Student: Let me set out the starting point. The target is 5-carboxymethyl-2-hydroxymuconate Delta-isomerase from Thiomicrorhabdus, possibly one domain of it, and the binder is a nanobody of 118 residues.
Target sequence: MPHIILEYSQDTIPDNVVKTMVSSAYDAVKSTGLFDEANLKVRAHPVTHYQLGLLDCGFIHVMCRIHSGKTDEQKRLLTQTVLKNLEGLFKGSVVITVEVVDMDKSTYAKALVSGES
Starting nanobody: QVKLEESGGGLVQAGGSLRLSCAASGSVFSIFDIGWFRQAPGKEREFVADIYSKNGLIYYADSVKGRFTIYRDNYKNTVYLQMNSLKPEDTAVYYCNAEAGITEQFYWGQGTQVTVSS

Computed backbone of the complex, before any changes:
């Protein structure tokens, strides 16, 4: 369980950059040392309809859904590290926002569905 | 199927100590990240402490730091929560949670009652 979800402006960000964004976010979260890497799940969702107040550029929004119990300082380390890694991918204008959302582990579930060998 | 059993709960006076145990059957416990959670009557279940299997990282809720210690004994397939300097607000049912990222396994125990009298 950390689930790292990137929403991004599809019309401004090419597919090959999106693959790099996913790996960059993965590496950023891993580098914090806050989580077991085996639980880390990262994905990106394209957004086709958006408006950014007064700005005319692309965007990336990152939701870091994590188990509750991290301190505010640990959460700031997470958001700043993810932001820094993603910033490094772009030379042009893009709005990047990163947030942490606590998940309630008591209502969480997971399983691996596997075929018979 | 992994089955978790909590034990070591009971009634204790404020300032006292208890040691909770979370033991597993049916699987190698060393691959699991183990957490302790607690639920007081009328409240939501809250995080207390966890210990990660791969890197050994340990995290505590602010309300228990310095008083509670989590540790793992892989020989006994058991994770312990040593609770010192207990307070009445520590009164709750304590639940063990086990999660393994490699196998995508996730389990809760049935809980053990801790009651701290003033």
């Amino acid at each position: 369980m950390p689930h790292i979800i990137l929403e991004y402006s599809q019309d401004t960000i090419p597919d090959n950059v999106v693959k790099t964004m996913v790996s960059s976010a993965y590496d950023a979260v891993k580098s914090t040392g806050l989580f077991d890497e085996a639980n880390l799940k990262v994905r990106a969702h394209p957004v086709t309809h958006y408006q950014l107040g007064l700005l005319d550029c692309g965007f990336i929004h990152v939701m870091c859904r994590i188990h509750s119990g991290k301190t505010d300082e640990q959460k700031r380390l997470l958001t700043q590290t993810v932001l820094k890694n993603l910033e490094g991918l772009f030379k042009g204008s893009v709005v990047i926002t990163v947030e942490v959302v606590d998940m309630d582990k008591s209502t969480y579930a997971k399983a691996l569905v596997s075929g018979e060998s | 199927q992994v089955k978790l059993e909590e034990s070591g709960g009971g009634l204790v006076q404020a300032g006292g100590s208890l040691r909770l145990s979370c033991a597993a059957s049916g699987s190698v416990f060393s691959i699991f990240d183990i957490g302790w959670f607690r639920q007081a009557p009328g409240k939501e279940r809250e995080f207390v402490a966890d210990i990660y299997s791969k890197n050994g990282l340990i995290y505590y809720a602010d309300s228990v730091k310095g008083r509670f210690t989590i540790y793992r004994d892989n020989y006994k397939n058991t994770v312990y929560l040593q609770m010192n300097s207990l307070k009445p607000e520590d009164t709750a049912v304590y639940y063990c949670n086990a999660e393994a990222g490699i196998t995508e396994q996730f389990y809760w125990g049935q809980g053990t009652q801790v009651t701290v009298s003033s």
How does this design sit on the target?

Tutor: Numbering runs sequentially along each chain, so it won't match antibody schemes. In the model, all three CDRs and part of the framework meet the target. CDR1 contributes D33, which hydrogen-bonds to target N39 but lies near the like-charged D36. In CDR2, Y52 rests against target F35 and D36, while Y59 reaches L34 and the backbone of G33 and L34. CDR3 lies over a lysine-rich patch: N97, E99 and F106 meet K105, and E99 and E104 both pair with K110. Framework residues F37, F47 and W108 add aromatic surface. Everything here, structures and outcomes alike, is computed at the binding interface rather than measured, so whether any variant really binds is unknown.

Student: Start with E99D in CDR3. What does E99 do in the parent?

Tutor: It forms salt bridges with target K105 and K110 and also lies against N39. The variant is about an equal predicted binder, so the parent stays. D99 keeps both salt bridges but loses the N39 contact. The likely reason for the tie is that the negative charge survives, even on a shorter side chain.

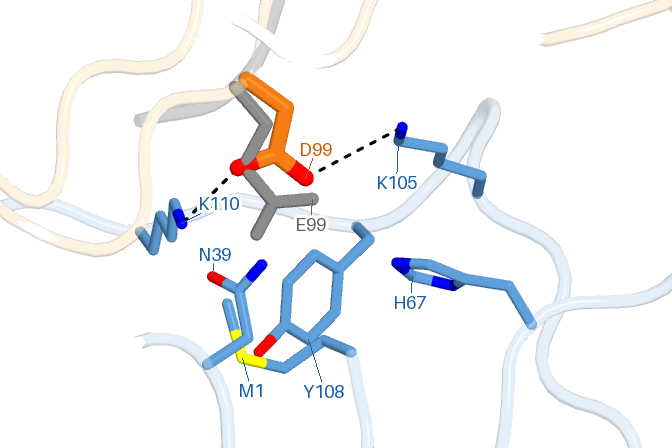
E99D beside target residues N39, K105 and K110, with the old side chain in gray, the new one in orange and the target in blue. In every panel, a dashed line is a polar contact in that particular model; only those that persist from model to model count as bonds in the text.

Student: Next door is N97, also in CDR3. What about N97D?

Tutor: N97 hydrogen-bonds to target K105 and rests against it. The N97D variant is a poorer predicted binder, and the parent is kept. The model no longer places the nanobody with confidence, so there are no new contacts to read. An acid facing a lysine sounds favorable, so the parent's contacts don't explain this result.

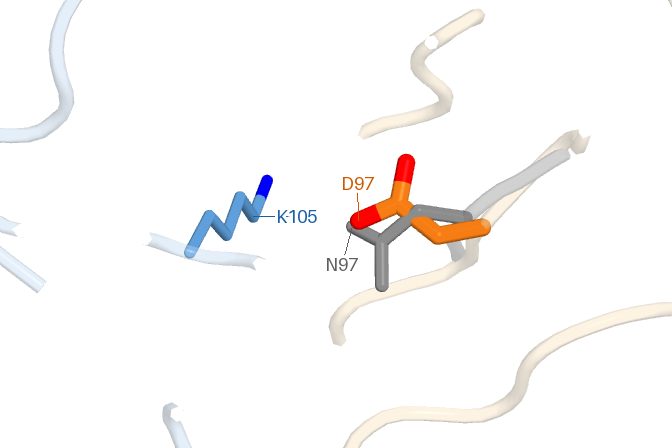
N97D laid onto the parent's pose, with target K105.

Student: Now E104T, at the far end of CDR3. What would the mutation replace?

Tutor: It replaces an acid that forms salt bridges with target K41 and K110 and also touches A111 and L112. The variant is a poorer predicted binder; the parent remains. Its placement is too uncertain to interpret. A plausible cause is the lost charge, since threonine is neutral and cannot pair with two lysines in that way.

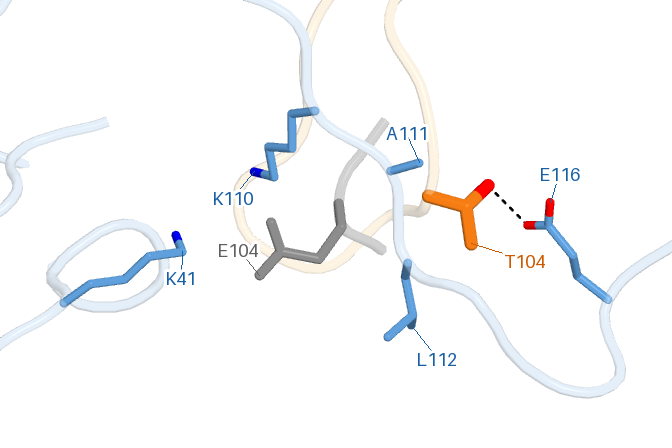
E104T near target K41, K110, A111 and L112.

Student: Over to CDR2. Y52 lies on target F35 and D36. How does Y52I do?

Tutor: It comes out level with the parent as a predicted binder, and is not carried forward. I52 still touches D36 but no longer F35. Isoleucine is also hydrophobic, which may be enough to make up for the missing aromatic ring here.

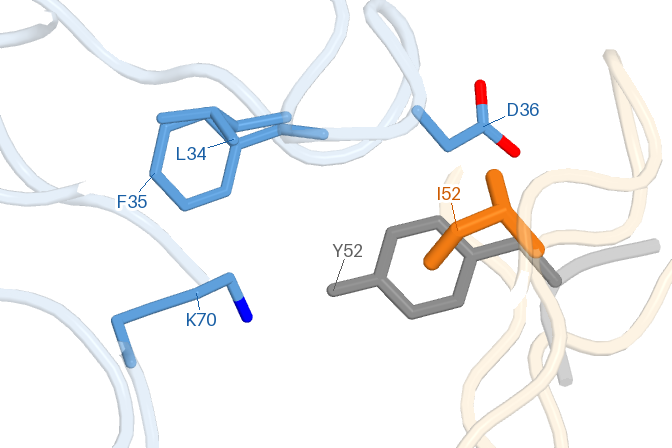
Y52I with target L34, F35, D36 and K70.

Student: And Y52K at the same position? The old contacts are the same, but the new side chain is charged.

Tutor: This variant is a poorer predicted binder, so Y52 stays in the parent. The model loses a dependable pose. Lysine would sit near D36, which could attract it, but also near target K70, which would repel it. That repulsion, along with the lost aromatic surface, is a possible reason.

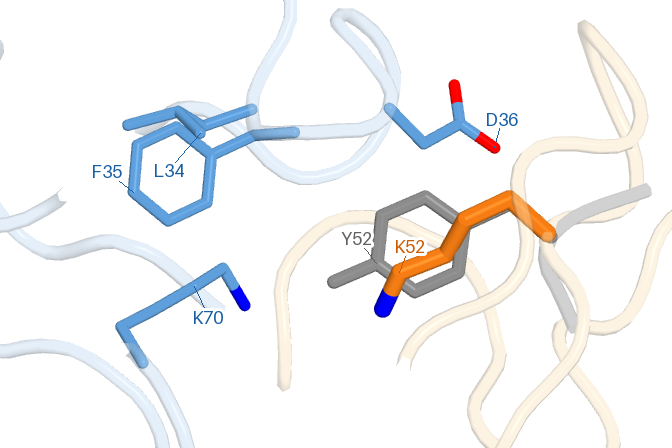
Y52K laid onto the parent's pose, near target F35, D36 and K70.

Student: A100 is a tiny residue in the middle of CDR3. What happens with A100I?

Tutor: A100 makes only slight contact with target N39 and K110. The variant is a poorer predicted binder, and the parent is unchanged. No reliable arrangement emerges for I100. The larger side chain may crowd a tight part of the interface.

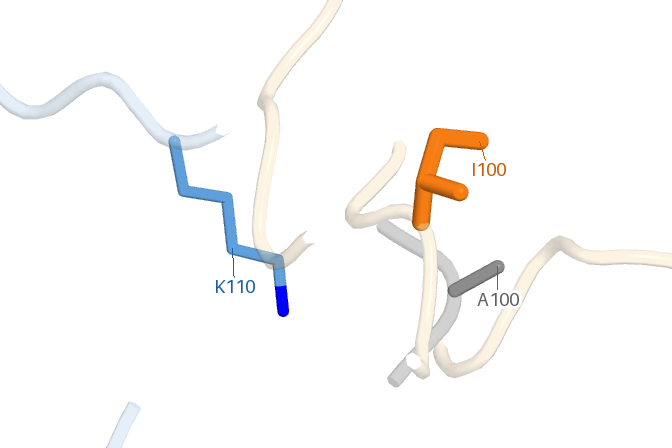
A100I laid onto the parent's pose, with target K110.

Student: Its neighbor G101 has no side chain at all. What does it contribute, and what does G101K do?

Tutor: G101 uses its own backbone to hydrogen-bond to target N39. With lysine there, the design is a poorer predicted binder, so glycine is retained. The pose becomes unreliable. Perhaps the added bulk disturbs the backbone contact, although lysine's positive charge near K110 could also count against it.

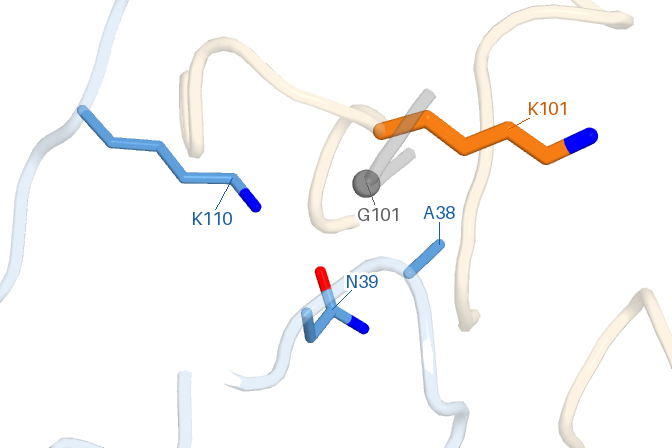
G101K laid onto the parent's pose, near target A38, N39 and K110.

Student: Back in CDR2, consider L57V. Is L57 doing much?

Tutor: Very little: it only grazes target G33. The variant is neither better nor worse as a predicted binder, and the parent carries on. V57 grazes G33 in the same way. Trading one small hydrophobic residue for another at a light contact would be expected to change little.

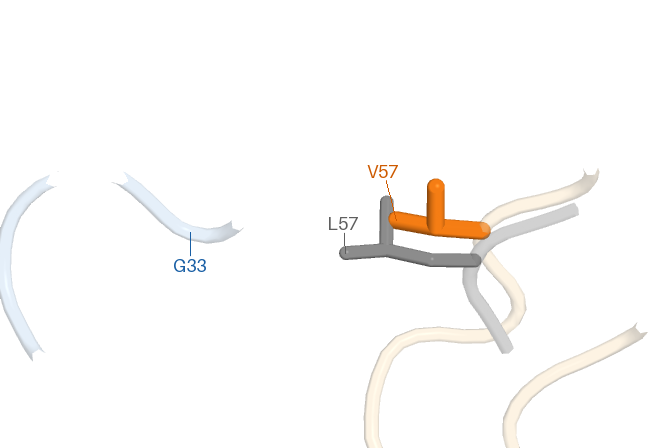
L57V beside target G33.

Student: Returning to G101, whose backbone meets target N39: what about G101L, which adds size without charge?

Tutor: G101L is also a poorer predicted binder than the parent, which stays as it was. Again the modelled placement can't be trusted. Since both a charged and an uncharged side chain do badly here, bulk is the simpler common explanation.

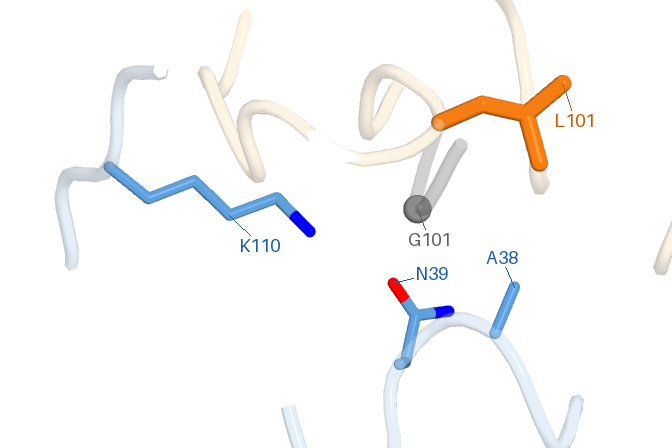
G101L laid onto the parent's pose, near target A38, N39 and K110.

Student: Could an aromatic residue do better at position 100, where alanine lightly meets N39 and K110? Take A100Y.

Tutor: The prediction says no: the variant is a poorer predicted binder, and A100 is kept. There is no convincing pose for Y100. Isoleucine and tyrosine differ in polarity but are both much larger than alanine, so limited space is again the likely issue.

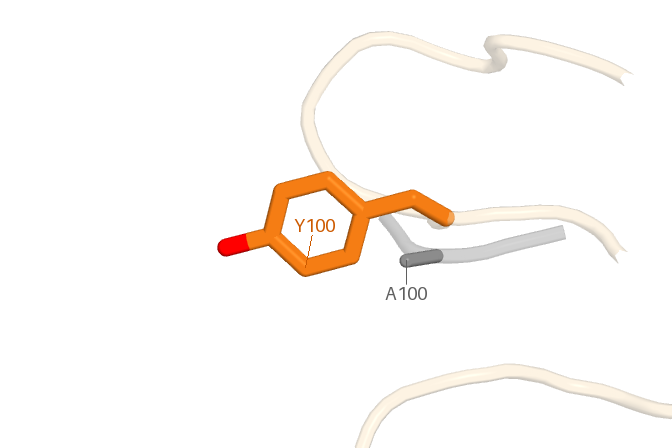
A100Y laid onto the parent's pose, with no target residue close enough to be drawn.

Student: I102, further along CDR3, just grazes target A38. What does I102E do?

Tutor: It is a better predicted binder, and it becomes the new parent. E102 rests on A38 but also comes near D36, a like charge that should not help. Elsewhere, Y52 gains a hydrogen bond to target K70 and F47 reaches H67, while Y59 gives up its contacts with G33 and L34. The new contacts of E102 itself don't clearly explain the gain.

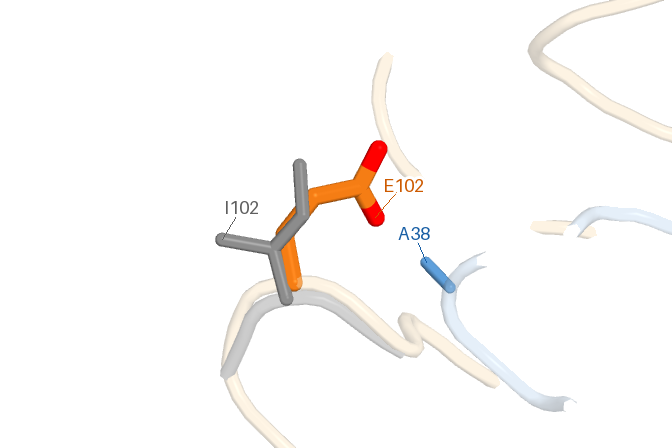
I102E beside target A38.

Student: On this new parent, E99 bridges K105 and K110 and touches N39. Does E99D behave differently now?

Tutor: No, it is again on a par with the parent as a predicted binder, and E99 stays. D99 holds both salt bridges while losing contact with N39 and, beyond the charge pairing, with K110. As before, the retained negative charge probably accounts for the near-equal result.

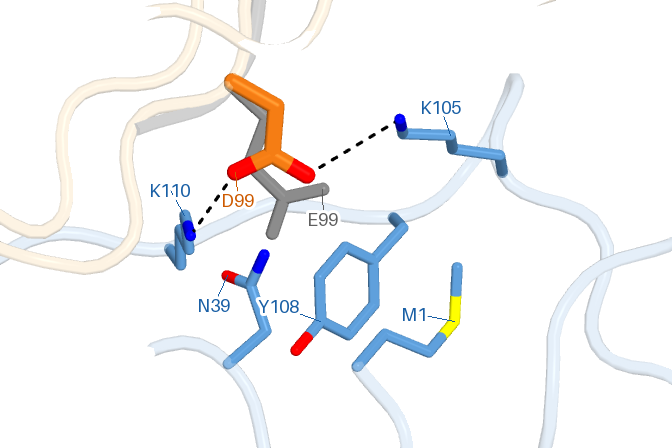
E99D on the newer parent, with target N39, K105 and K110.

Student: Then what if the charge goes altogether, with E99V?

Tutor: That removes the partner of both lysines, and the variant is a far poorer predicted binder. The parent is untouched. No credible pose remains. Valine can't form a salt bridge, so K105 and K110 would lose their acidic partner; aspartate, which keeps the charge, shows no such drop.

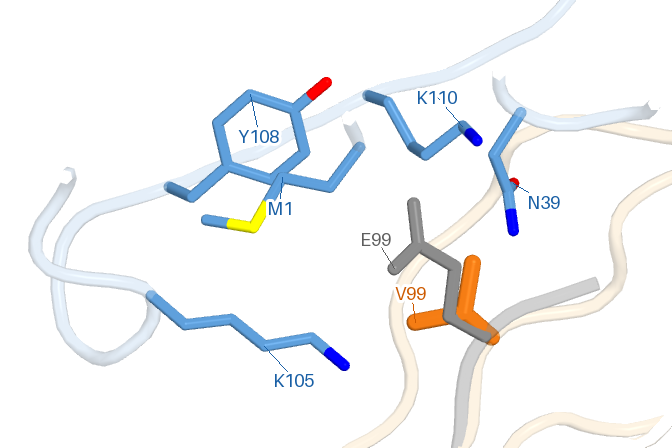
E99V laid onto the parent's pose, near target N39, K105 and K110.

Student: S53 in CDR2 only brushes target D36. Is S53T a gentle mutation?

Tutor: Chemically it is gentle, yet the variant is a far poorer predicted binder, and S53 remains in the parent. The model offers no firm placement. Serine and threonine are both small and polar, and the light contact with D36 doesn't explain so large a drop.

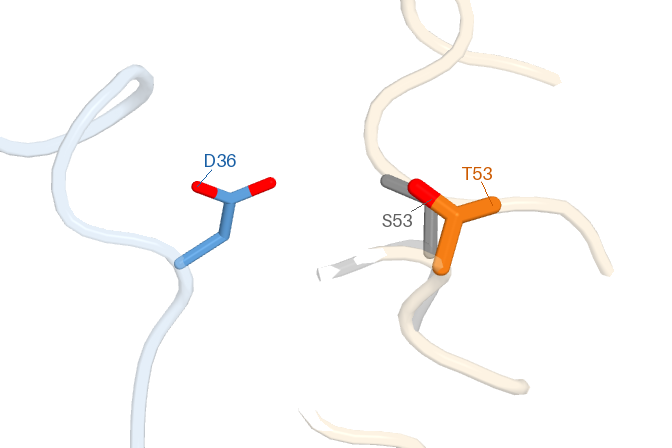
S53T laid onto the parent's pose, with target D36.

Student: Y52 now touches F35 and hydrogen-bonds to K70. Does Y52K fare any better on this parent?

Tutor: It is still a poorer predicted binder, so the tyrosine stays. Once more the pose is not dependable. The reasoning from the first attempt still fits: a lysine facing K70 sets two positive charges against each other, where tyrosine can hydrogen-bond.

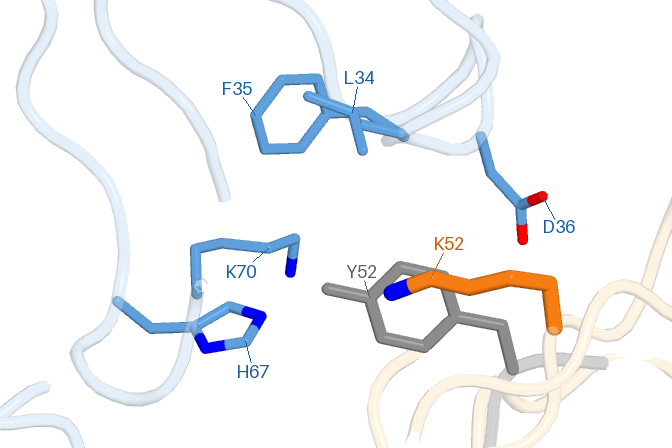
Y52K on the newer parent, near target F35, D36, H67 and K70.

Student: D50, at the start of CDR2, hydrogen-bonds to target H67. What does D50E change?

Tutor: One extra carbon in the side chain, with the same charge. The variant is a better predicted binder and becomes the parent. E50 now forms a salt bridge with target K105, in place of the H67 hydrogen bond. The longer acid probably reaches the lysine more easily, though E104 loses some of its contact with K110.

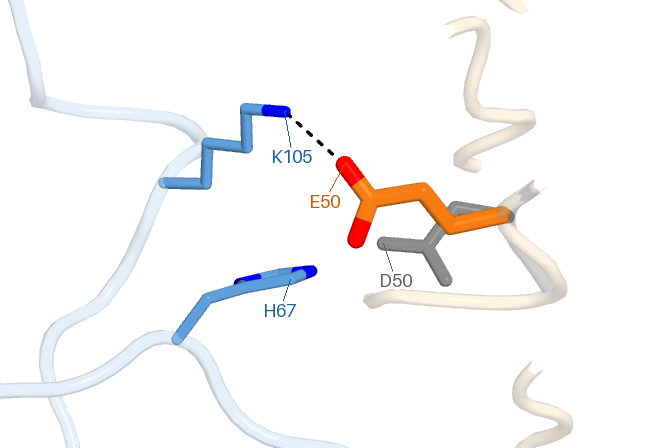
D50E between target H67 and K105.

Student: Now S53R, where serine just brushes D36. This is a much larger change than threonine.

Tutor: It is, and the variant is a better predicted binder, so it is the parent from here on. R53 lies against target D36 and forms a salt bridge with it. Opposite charge is the likely benefit, something threonine could not offer. In the same model E102 moves out of contact with A38 and D36, and N55 loses a hydrogen bond to the backbone of F35.

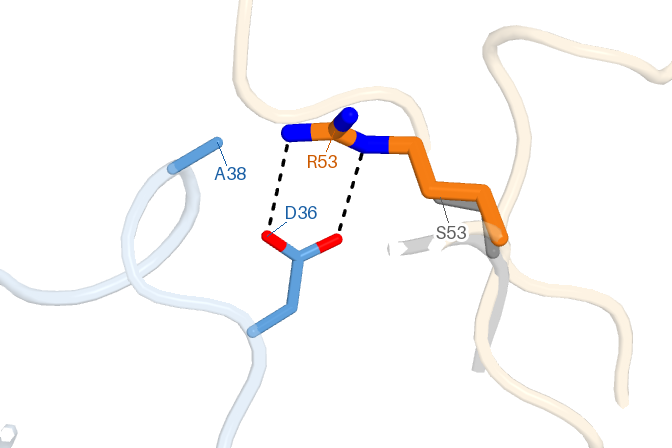
S53R with target D36 and A38.

Student: Y52 now touches F35 and D36 and hydrogen-bonds to K70. Would Y52L be a fair swap?

Tutor: It is a poorer predicted binder, and the parent keeps Y52. L52 still touches F35, but the contact with D36 and the hydrogen bond to K70 are gone. Leucine is hydrophobic but can't hydrogen-bond through its side chain, which may be the cost. Isoleucine tied on the starting design, where Y52 had no such bond to lose.

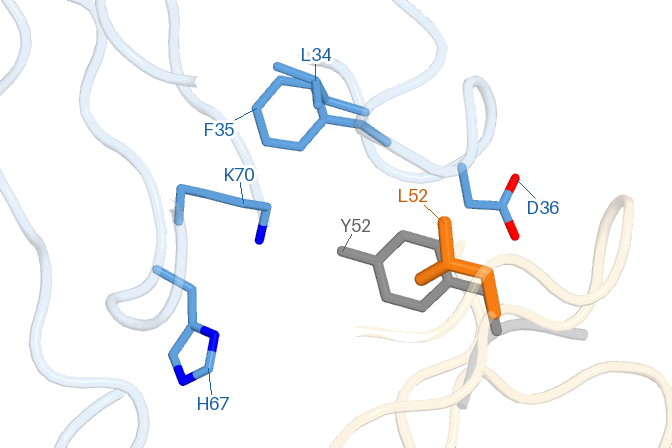
Y52L near target F35, D36, H67 and K70.

Student: So which design stands as the overall best?

Tutor: The current parent, carrying I102E, D50E and S53R together. It is a far better predicted binder than the starting design, though its modelled interface is only moderately confident.
Best design: QVKLEESGGGLVQAGGSLRLSCAASGSVFSIFDIGWFRQAPGKEREFVAEIYRKNGLIYYADSVKGRFTIYRDNYKNTVYLQMNSLKPEDTAVYYCNAEAGETEQFYWGQGTQVTVSS

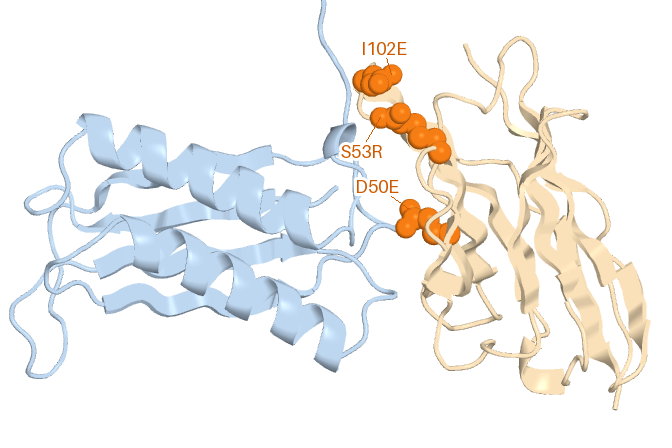
The whole final complex, with the target in pale blue, the nanobody in pale orange and the changed side chains as orange spheres.

Student: What, then, does this target want from a binder?

Tutor: Above all, the predictions favor acids facing its lysines. Position 99 needs a negative charge for K105 and K110: aspartate does about as well as glutamate, and valine does far worse. At 104, glutamate serves K41 and K110, and threonine is predicted to be poorer. At 50, glutamate is favored over aspartate, and in the final model it meets both K105 and H67. An acid is not welcome everywhere near a lysine, though: N97 is preferred over aspartate beside K105, for reasons the contacts don't show.

Around D36, the need reverses. Arginine at 53 is favored, with a salt bridge as the likely reason, while threonine there is to be avoided. At 52, tyrosine is the safest choice because it combines aromatic surface for F35 with a hydrogen bond to K70. Lysine is poorer on both parents tried, leucine is poorer on the later one, and isoleucine only ties on the first.

Positions 100 and 101 favor alanine and glycine, and every larger side chain tried there is predicted to be poorer. Position 57 tolerates leucine or valine. Glutamate at 102 is favored over isoleucine, but the reason remains open, and its contacts disappear once R53 is present. F37, F47, F106 and W108 cover K105 and the nearby loops in the final model; none was varied, so their importance is inferred from contacts alone.